# Varying an antibody Fv against a DUF7718 protein

The target was a DUF7718 domain-containing protein from unclassified Candidatus Micrarchaeota, possibly just one domain of it.

Target sequence: MEKKKGKIVVSDGAIIHWEKEFAGRPPKMVGFSVSLVASGLKGGPCVWRADTSHGFAHEHQEWNGLRIPLRGKDYNKLYENCLEKISENHRRYMELFKEKRQEK

Starting Fv: VH: QVQLVQSGAEVKKPGASVKVSCKAFGYIFPLYLIHWVRQAPGQGLEWVGWIHINLGVTRYAQKFQGRVTMTRDTSISTAYMELSRLRSDDTAVYYCARGQNEEDPDILDYWGQGTMVTVSS VL: DIQMTQSPSSVSASVGDRVTIACQASQSEIEILNWYQQRPGKAPQLLIYKASSLASGVPSRFSGSGSGTDFTLTINSLQPEDFATYYCQQSYKQLITFGGGTKLEIK

This is the structural model for those sequences.
């Protein structure tokens, strides 16, 4: 069982934290997590994440508390799709969190 | 193995723009950064910025903010750097380089052959 | 905003000599320090990463050391093929700075 982790600085106010877990020979990804941290908002909150806890991939929308299953069995592709989703939506996700969780 | 192949030399006039391409080979997944680094004749290396190929997210050196745009086309494993409002002091060899892996994205382990951009009046 | 100062800017040495090149960061918060070798007319090549780890294929006569703000590259028993310019490079919050380079000339 091998774990890897890192971060991607998306902007001055936004950071992706990622983790991956591998098992077997050859190594196969058996788990991941991806968190969008809004370092530019008060408290540096995680505003969106995806992870494979409980044996399947799902996203968490932290502005509304919803947990949404992500379909597919290929964790490499699911991880890549999560990064693409963040690239398309990170400003909107941070604005939603600010509006729903911090301004009220 | 891993190889970065860049577009050919360019000659431009002041005020124009240039777009340099960098095509990646070797069956790498697009989770890594491509850095751009330039070197004026007889001078040292100067970092321009990086792009994450999958995310499309960029970071630029402050000196280039507002004049550089880095893009990519994931379908052909190609990164691009466009520099606008060219000046004579932008004359340099422009290199692309790959971040070594996802954990260590700022170790530049493979470099393209370089693209000479000449800006002359 | 982190600046990297390399010294000396150039050095001449004989085959078999030991050469030491220094690199100093303006701040101690740098997260990584790497070294590159650039032969005339060629692209740079990774030489040492994370201050002291040799890149694949790099001869053991090369070594790196240092921490904080002060880093060194050492070449033991200089060879003719070591004629090149050497650059240090740091990263902090994924922003990158190179040192000014050290040109090594073989007598």
């Amino acid at each position: 069982m091998e774990k890897k982790k890192g971060k991607i600085v998306v902007s001055d106010g936004a950071i992706i934290h990622w983790e991956k877990e591998f098992a077997g020979r050859p190594p196969k990804m058996v788990g991941f997590s991806v968190s969008l941290v809004a370092s530019g908002l008060k408290g540096g909150p995680c505003v969106w994440r995806a992870d494979t806890s409980h044996g399947f991939a799902h996203e968490h929308q932290e502005w509304n508390g919803l947990r949404i299953p992500l379909r597919g069995k290929d964790y490499n592709k699911l991880y890549e799709n999560c990064l693409e989703k963040i690239s398309e939506n990170h400003r909107r996700y941070m604005e939603l969190f600010k509006e729903k969780r911090q301004e009220k | 193995q891993v190889q970065l192949v860049q577009s050919g030399a360019e000659v431009k006039k002041p005020g124009a723009s240039v777009k340099v391409s960098c095509k990646a080979f070797g069956y790498i997944f697009p989770l890594y950064l491509i850095h751009w680094v330039r070197q004026a004749p007889g001078q040292g290396l100067e970092w321009v910025g990086w792009i994450h190929i999958n995310l499309g997210v960029t970071r630029y050196a402050q000196k280039f903010q507002g004049r550089v745009t880095m893009t990519r086309d994931t379908s052909i494993s190609t990164a691009y750097m466009e520099l606008s409002r060219l000046r004579s002091d932008d004359t340099a060899v422009y290199y692309c380089a790959r971040g070594q892996n996802e954990e260590d994205p700022d170790i530049l382990d493979y470099w393209g052959q370089g693209t000479m951009v000449t800006v002359s009046s | 905003d982190i600046q990297m100062t390399q010294s000396p800017s150039s050095v001449s040495a004989s085959v078999g000599d030991r050469v030491t090149i220094a690199c100093q960061a303006s701040q101690s918060e740098i997260e990584i320090l790497n070294w590159y070798q650039q032969r005339p007319g060629k692209a740079p090549q990774l030489l040492i990463y994370k201050a002291s780890s040799l890149a694949s294929g790099v001869p053991s006569r090369f070594s790196g050391s240092g921490s904080g703000t002060d880093f060194t590259l050492t070449i033991n028993s200089l060879q003719p093929e070591d004629f090149a310019t050497y650059y240090c490079q740091q990263s902090y919050k994924q922003l990158i700075t190179f040192g000014g380079g050290t040109k090594l000339e073989i007598k």

Numbering runs sequentially along each chain. Binder residues carry VH or VL, and all others are the target's. Every structure and outcome here was predicted computationally, and none was tested by experiment.

The site combined target strands, bearing hydrophobic I8, V9, V10 and W18 among several lysines, with helical residues from E80 to H90 and a loop residue, D12. In the starting model, CDR-H2 reached both strand and helix, CDR-H3 paired glutamates with target K4 and K20, and CDR-L3 met target V9.

## VH L31S and VL K93Y

VH L31 in CDR-H1 originally rested against target E80, while VL K93 in CDR-L3 grazed V9. The variant with serine and tyrosine at these positions was predicted to bind far more tightly than the start, and it became the working design.

VH S31 made no steady contact, but VH N54 gained a hydrogen bond to E80, and VL Y93 lay against I15. Removing a greasy group beside a carboxylate may have helped, as may the new aromatic packing. The gain came even though VH L55 lost its I8 contact and its backbone hydrogen bond to S87, and VH E102 lost its hydrogen bond to Y79.

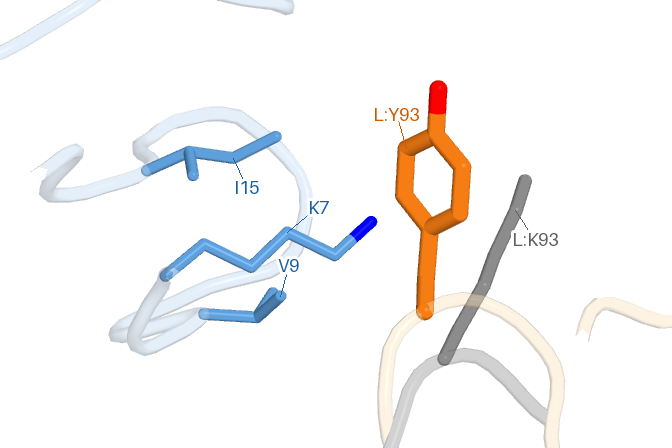
VL K93Y near target K7, V9 and I15, with the old side chain gray, the new one orange and target residues blue. Each close-up shows one of several predicted models, with close polar atoms joined by dashes; the discussion ignores those that don't recur across predictions.

## VH V57L and VL Y93K

VH V57 in CDR-H2 touched target V10, and restoring lysine at VL 93 removed the tyrosine that lay against I15. The predicted binding call was a gain, so both substitutions were carried forward.

VH L57 reached S87 as well as V10, and VH R59 also settled against V10. VL K93 again only brushed V9. The longer leucine plausibly bridged strand and helix better, although its effect was not isolated.

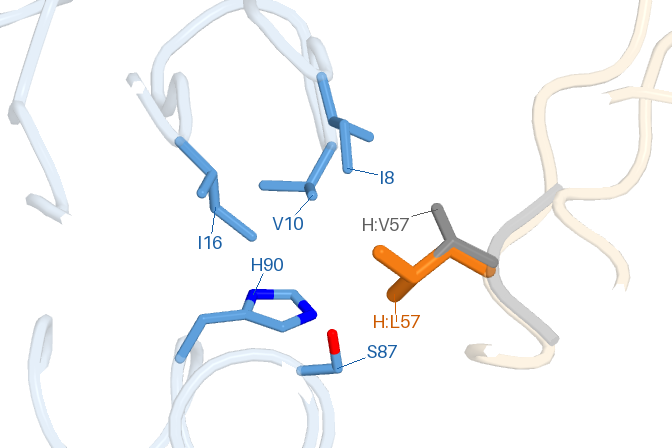
VH V57L beside target I8, V10, I16, S87 and H90.

## VH W50M and VH R59M

Methionine replaced two CDR-H2 residues. VH W50 had skimmed target I8 and V9, whereas VH R59 lay along V9, V10 and S11, hydrogen-bonded to the V9 backbone and formed a salt bridge with D12. Against the working design, this variant lost heavily on predicted affinity.

VH M50 had no stable partner, and VH M59 kept only the packing against V9. Methionine cannot reproduce arginine's polar interactions, a likely cost, though losing the tryptophan could also have mattered.

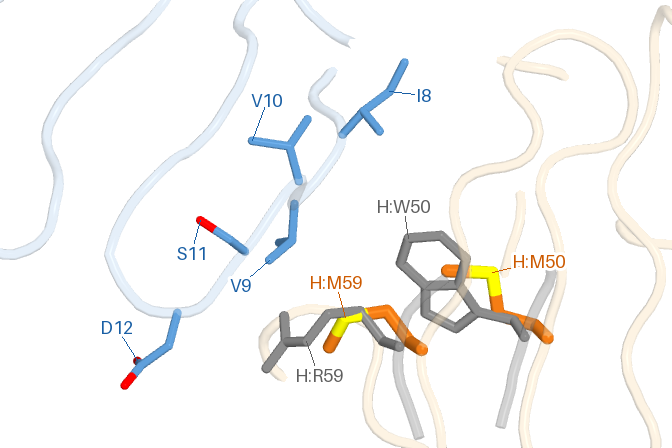
VH R59M and VH W50M with target I8, V9, V10, S11 and D12.

## VH E102R and VH E103W

Both of these CDR-H3 glutamates leaned on target W18. VH E102 also formed a salt bridge with K20, and VH E103 touched K4. The binder bearing arginine and tryptophan instead was predicted to stick far worse than the working design.

The variant could not be placed reliably on the target, so its contacts were unknown. Removing acids and adding a positive charge near lysines probably spoiled the charge match, and the added bulk may have fitted poorly.

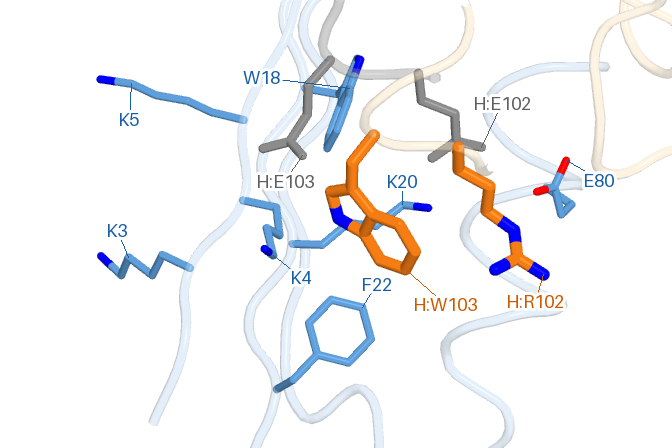
VH E103W and VH E102R among target residues including K4, W18 and K20.

## VH L55G

Glycine removed the CDR-H2 side chain that sat against target L83 and S87. The computed verdict for binding was impairment.

VH G55 made only glancing contact with E80, L83, E84 and S87. VH N54 gained packing against E80, but VH R59 slipped off V10. The leucine seemed to cover the helix in a way bare backbone could not.

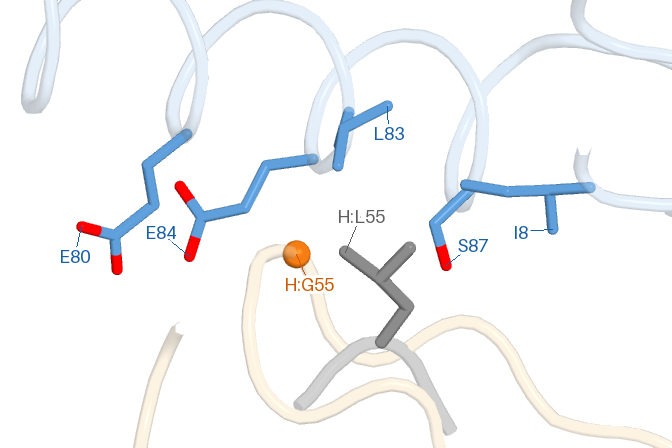
VH L55G beside target I8, E80, L83, E84 and S87.

## VH D104N

This substitution neutralized a CDR-H3 aspartate that had no lasting target contact. The binder's predicted hold was essentially unchanged, and the working design kept the aspartate.

VH N104 found no partner either, suggesting that this charge lay too far from the target to matter much.

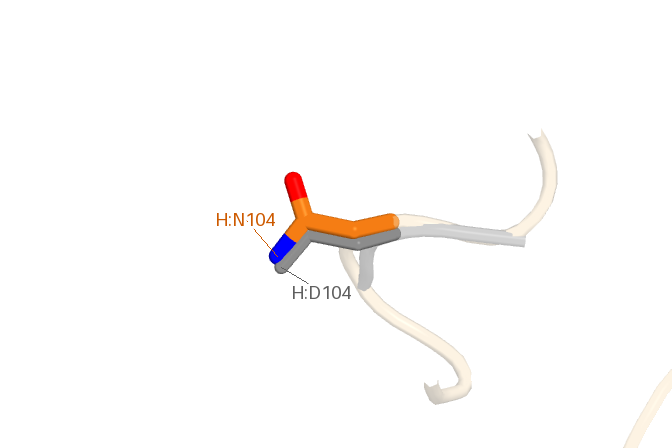
VH D104N, with no target residue close enough to draw.

## VH L57G

VH L57 spanned target V10 and S87 before glycine took its place. The variant was predicted to bind far less tightly than the working design.

No dependable bound arrangement emerged. Deleting the side chain probably left a gap between strand and helix, and glycine may also have made CDR-H2 more flexible.

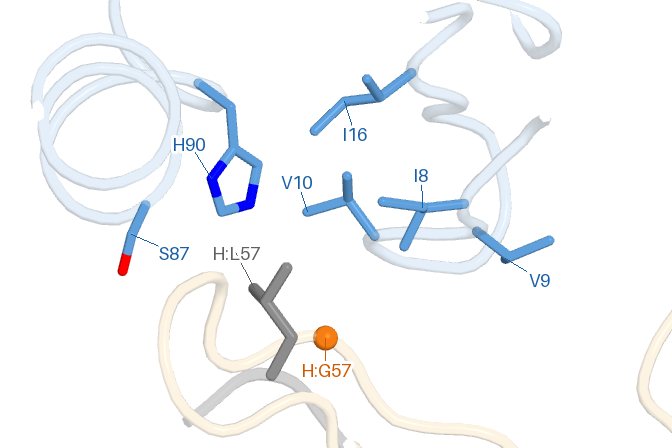
VH L57G with target I8, V9, V10, I16, S87 and H90.

## VL E31Q

VL E31 in CDR-L1 formed a salt bridge with target K7, and glutamine offered a similar shape without the charge. The modelled binding call was a loss.

VL Q31 did not engage the target steadily, and VH R59 lost its V10 contact. With size nearly constant, the missing charge was the likeliest cause.

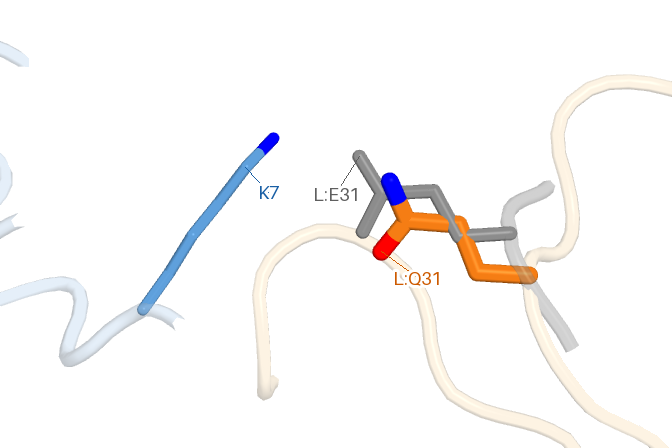
VL E31Q beside target K7.

## VH H52F and VH E102Y

Phenylalanine replaced VH H52, which pressed on target I8 from CDR-H2, and tyrosine replaced VH E102, the partner of W18 and K20. On predicted affinity, the variant lost to the working design by a wide margin.

Its placement was too uncertain to read contacts from. Tyrosine cannot form the K20 salt bridge and phenylalanine lacks histidine's polar nitrogens, so either substitution could have been responsible.

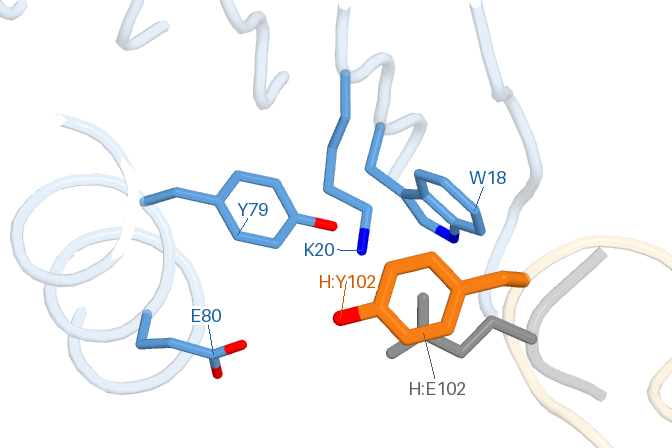
VH E102Y near target W18, K20, Y79 and E80, with the variant laid onto the earlier design's pose.

## VH L57T and VL Q94Y

VH L57 touched target V10 and S87, while VL Q94 in CDR-L3 nestled against V9 and hydrogen-bonded to its backbone. The binder bearing threonine and tyrosine there was expected to stick far worse than the working design.

Again, the complex could not be modelled with confidence. Threonine may have been too short and polar, or tyrosine too large to sit against the strand.

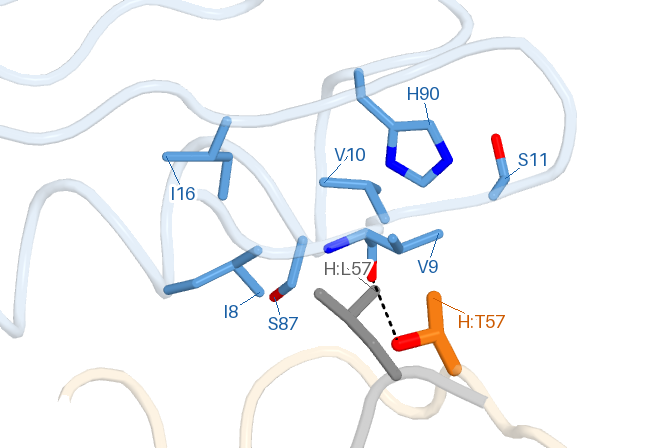
VH L57T among target residues including I8, V10, S87 and H90.

## VH L33Y

Tyrosine replaced a CDR-H1 leucine that made no consistent target contact. The predicted verdict for binding was improvement, and this variant became the working design.

VH Y33 only brushed K7 and I8, which hardly explained the gain. The ring may have filled space at the interface edge or supported neighbouring loops.

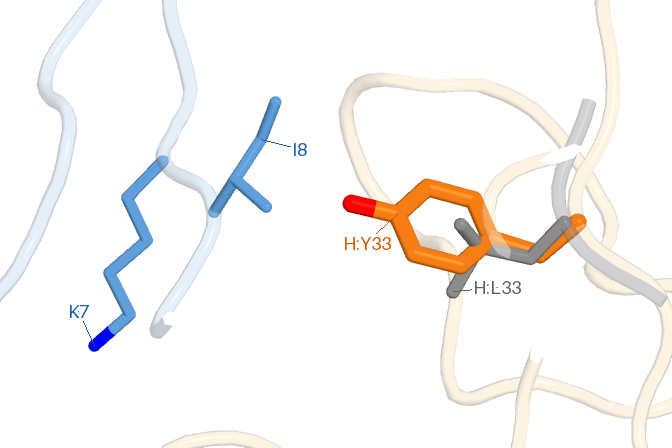
VH L33Y near target K7 and I8.

## VH E103A and VL Q94I

VH E103 lay against target K4 and W18, and VL Q94 bonded to the V9 backbone. With alanine and isoleucine in their places, the computed hold loosened greatly.

VH A103 merely skimmed K5 and W18, while VL I94 touched V9 without a hydrogen bond. VH R59 lost its backbone bond and V10 contact, and VH L55 left S87. New packing of VH W50 against V9 and VL K93 against I15 apparently could not make up for these losses.

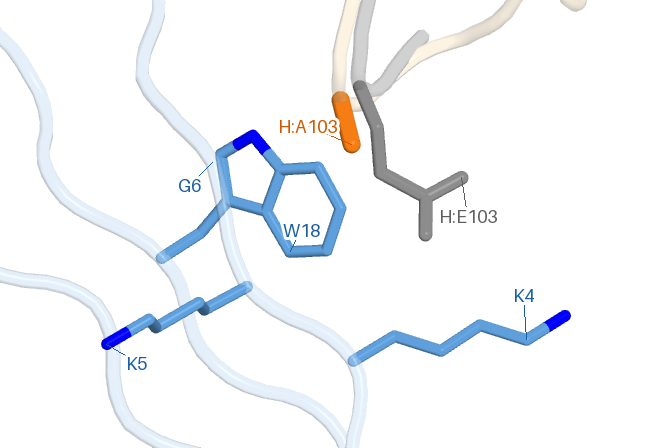
VH E103A with target K4, K5, G6 and W18.

## VH N54I and VL Q94N

Both original residues made hydrogen bonds, VH N54 from CDR-H2 to target E80 and VL Q94 to the V9 backbone. The variant was predicted to bind much less tightly than the working design.

The shorter VL N94 preserved both the bond and the packing at V9. VH I54 only grazed E80, and VH R59 came away from V10. That pointed toward the lost E80 bond, without ruling out a cost from the shorter amide.

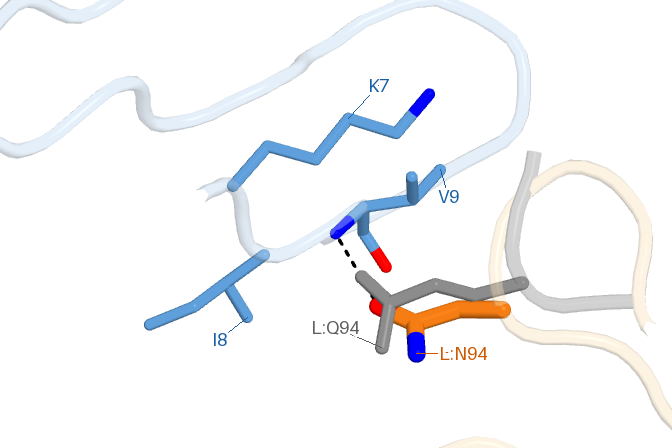
VL Q94N beside target K7, I8 and V9.

## VL E31Q and VL Q94F

This pair replaced the glutamate that bridged to target K7 and the glutamine that bonded to V9. The predicted binding call was a large loss.

VL Q31 again lacked a steady partner, and VL F94 lay against K7 and V9 with no hydrogen bond. VH W50 gained contact with V9 and VH L55 with I8, but VH L55 and VH L57 both left S87, and VH R59 lost its backbone bond. VL E31Q alone had cost less, albeit before VH L33Y, so phenylalanine probably added to the damage.

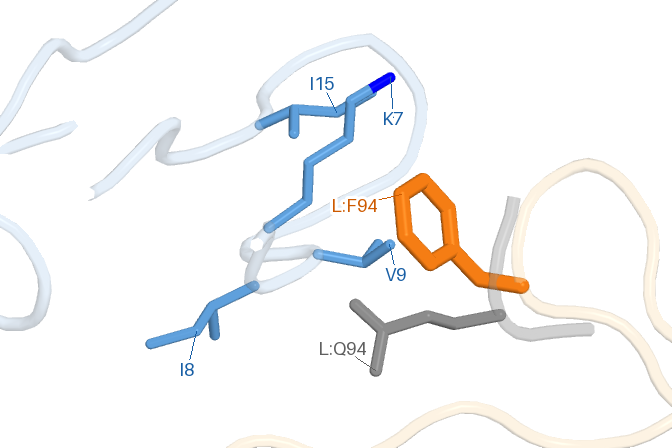
VL Q94F with target K7, I8, V9 and I15.

## VH H52S

Serine replaced the CDR-H2 histidine whose ring rested on target I8. Against the working design, the variant lost on modelled affinity.

VH S52 made no lasting contact, VH N54 lost its bond to E80, and VH R59 stopped packing against V9. The ring may have both covered I8 and positioned the rest of its loop.

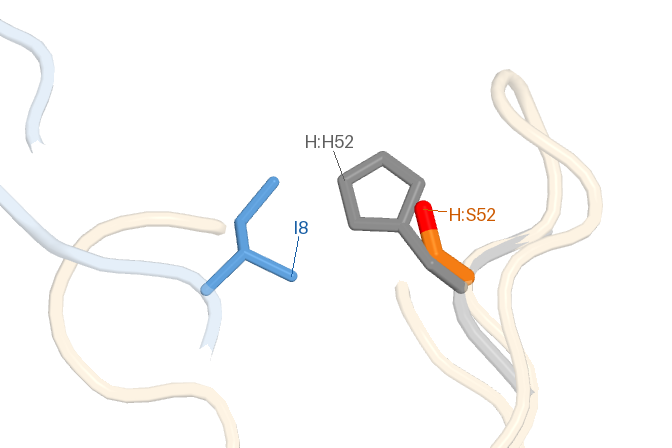
VH H52S beside target I8.

## The final design and what the predictions favored

The best design carried VH L31S, VH L33Y and VH V57L. It was predicted to bind far better than the start, with a confidently modelled interface.

Final Fv: VH: QVQLVQSGAEVKKPGASVKVSCKAFGYIFPSYYIHWVRQAPGQGLEWVGWIHINLGLTRYAQKFQGRVTMTRDTSISTAYMELSRLRSDDTAVYYCARGQNEEDPDILDYWGQGTMVTVSS VL: DIQMTQSPSSVSASVGDRVTIACQASQSEIEILNWYQQRPGKAPQLLIYKASSLASGVPSRFSGSGSGTDFTLTINSLQPEDFATYYCQQSYKQLITFGGGTKLEIK

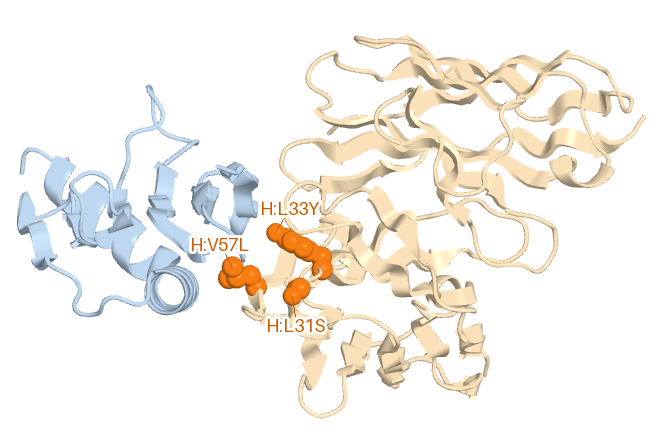
The final complex, with the target pale blue, the binder pale orange and side chains that differ from the start as orange spheres.

The predictions favored a CDR-H2 that covered both strand and helix: a histidine ring at VH 52 on target I8, leucine at VH 55 on L83 and S87, and leucine at VH 57 across I8, V10 and S87. Nearby, they preferred tyrosine to leucine at VH 33 and, less certainly, serine at VH 31.

Around that packing, they favored matched polar partners. These were acids at VL 31, VH 102 and VH 103 facing target K7, K20 and K4, arginine at VH 59 for D12 and the V9 backbone, and amides at VH 54 and VL 94 for E80 and that same backbone. Of these positions, only VL 31 was varied alone.

The predictions argued against cutting back the CDR-H2 packing residues, neutralizing or reversing charges that faced target lysines, and trading hydrogen-bonding side chains for hydrophobic bulk.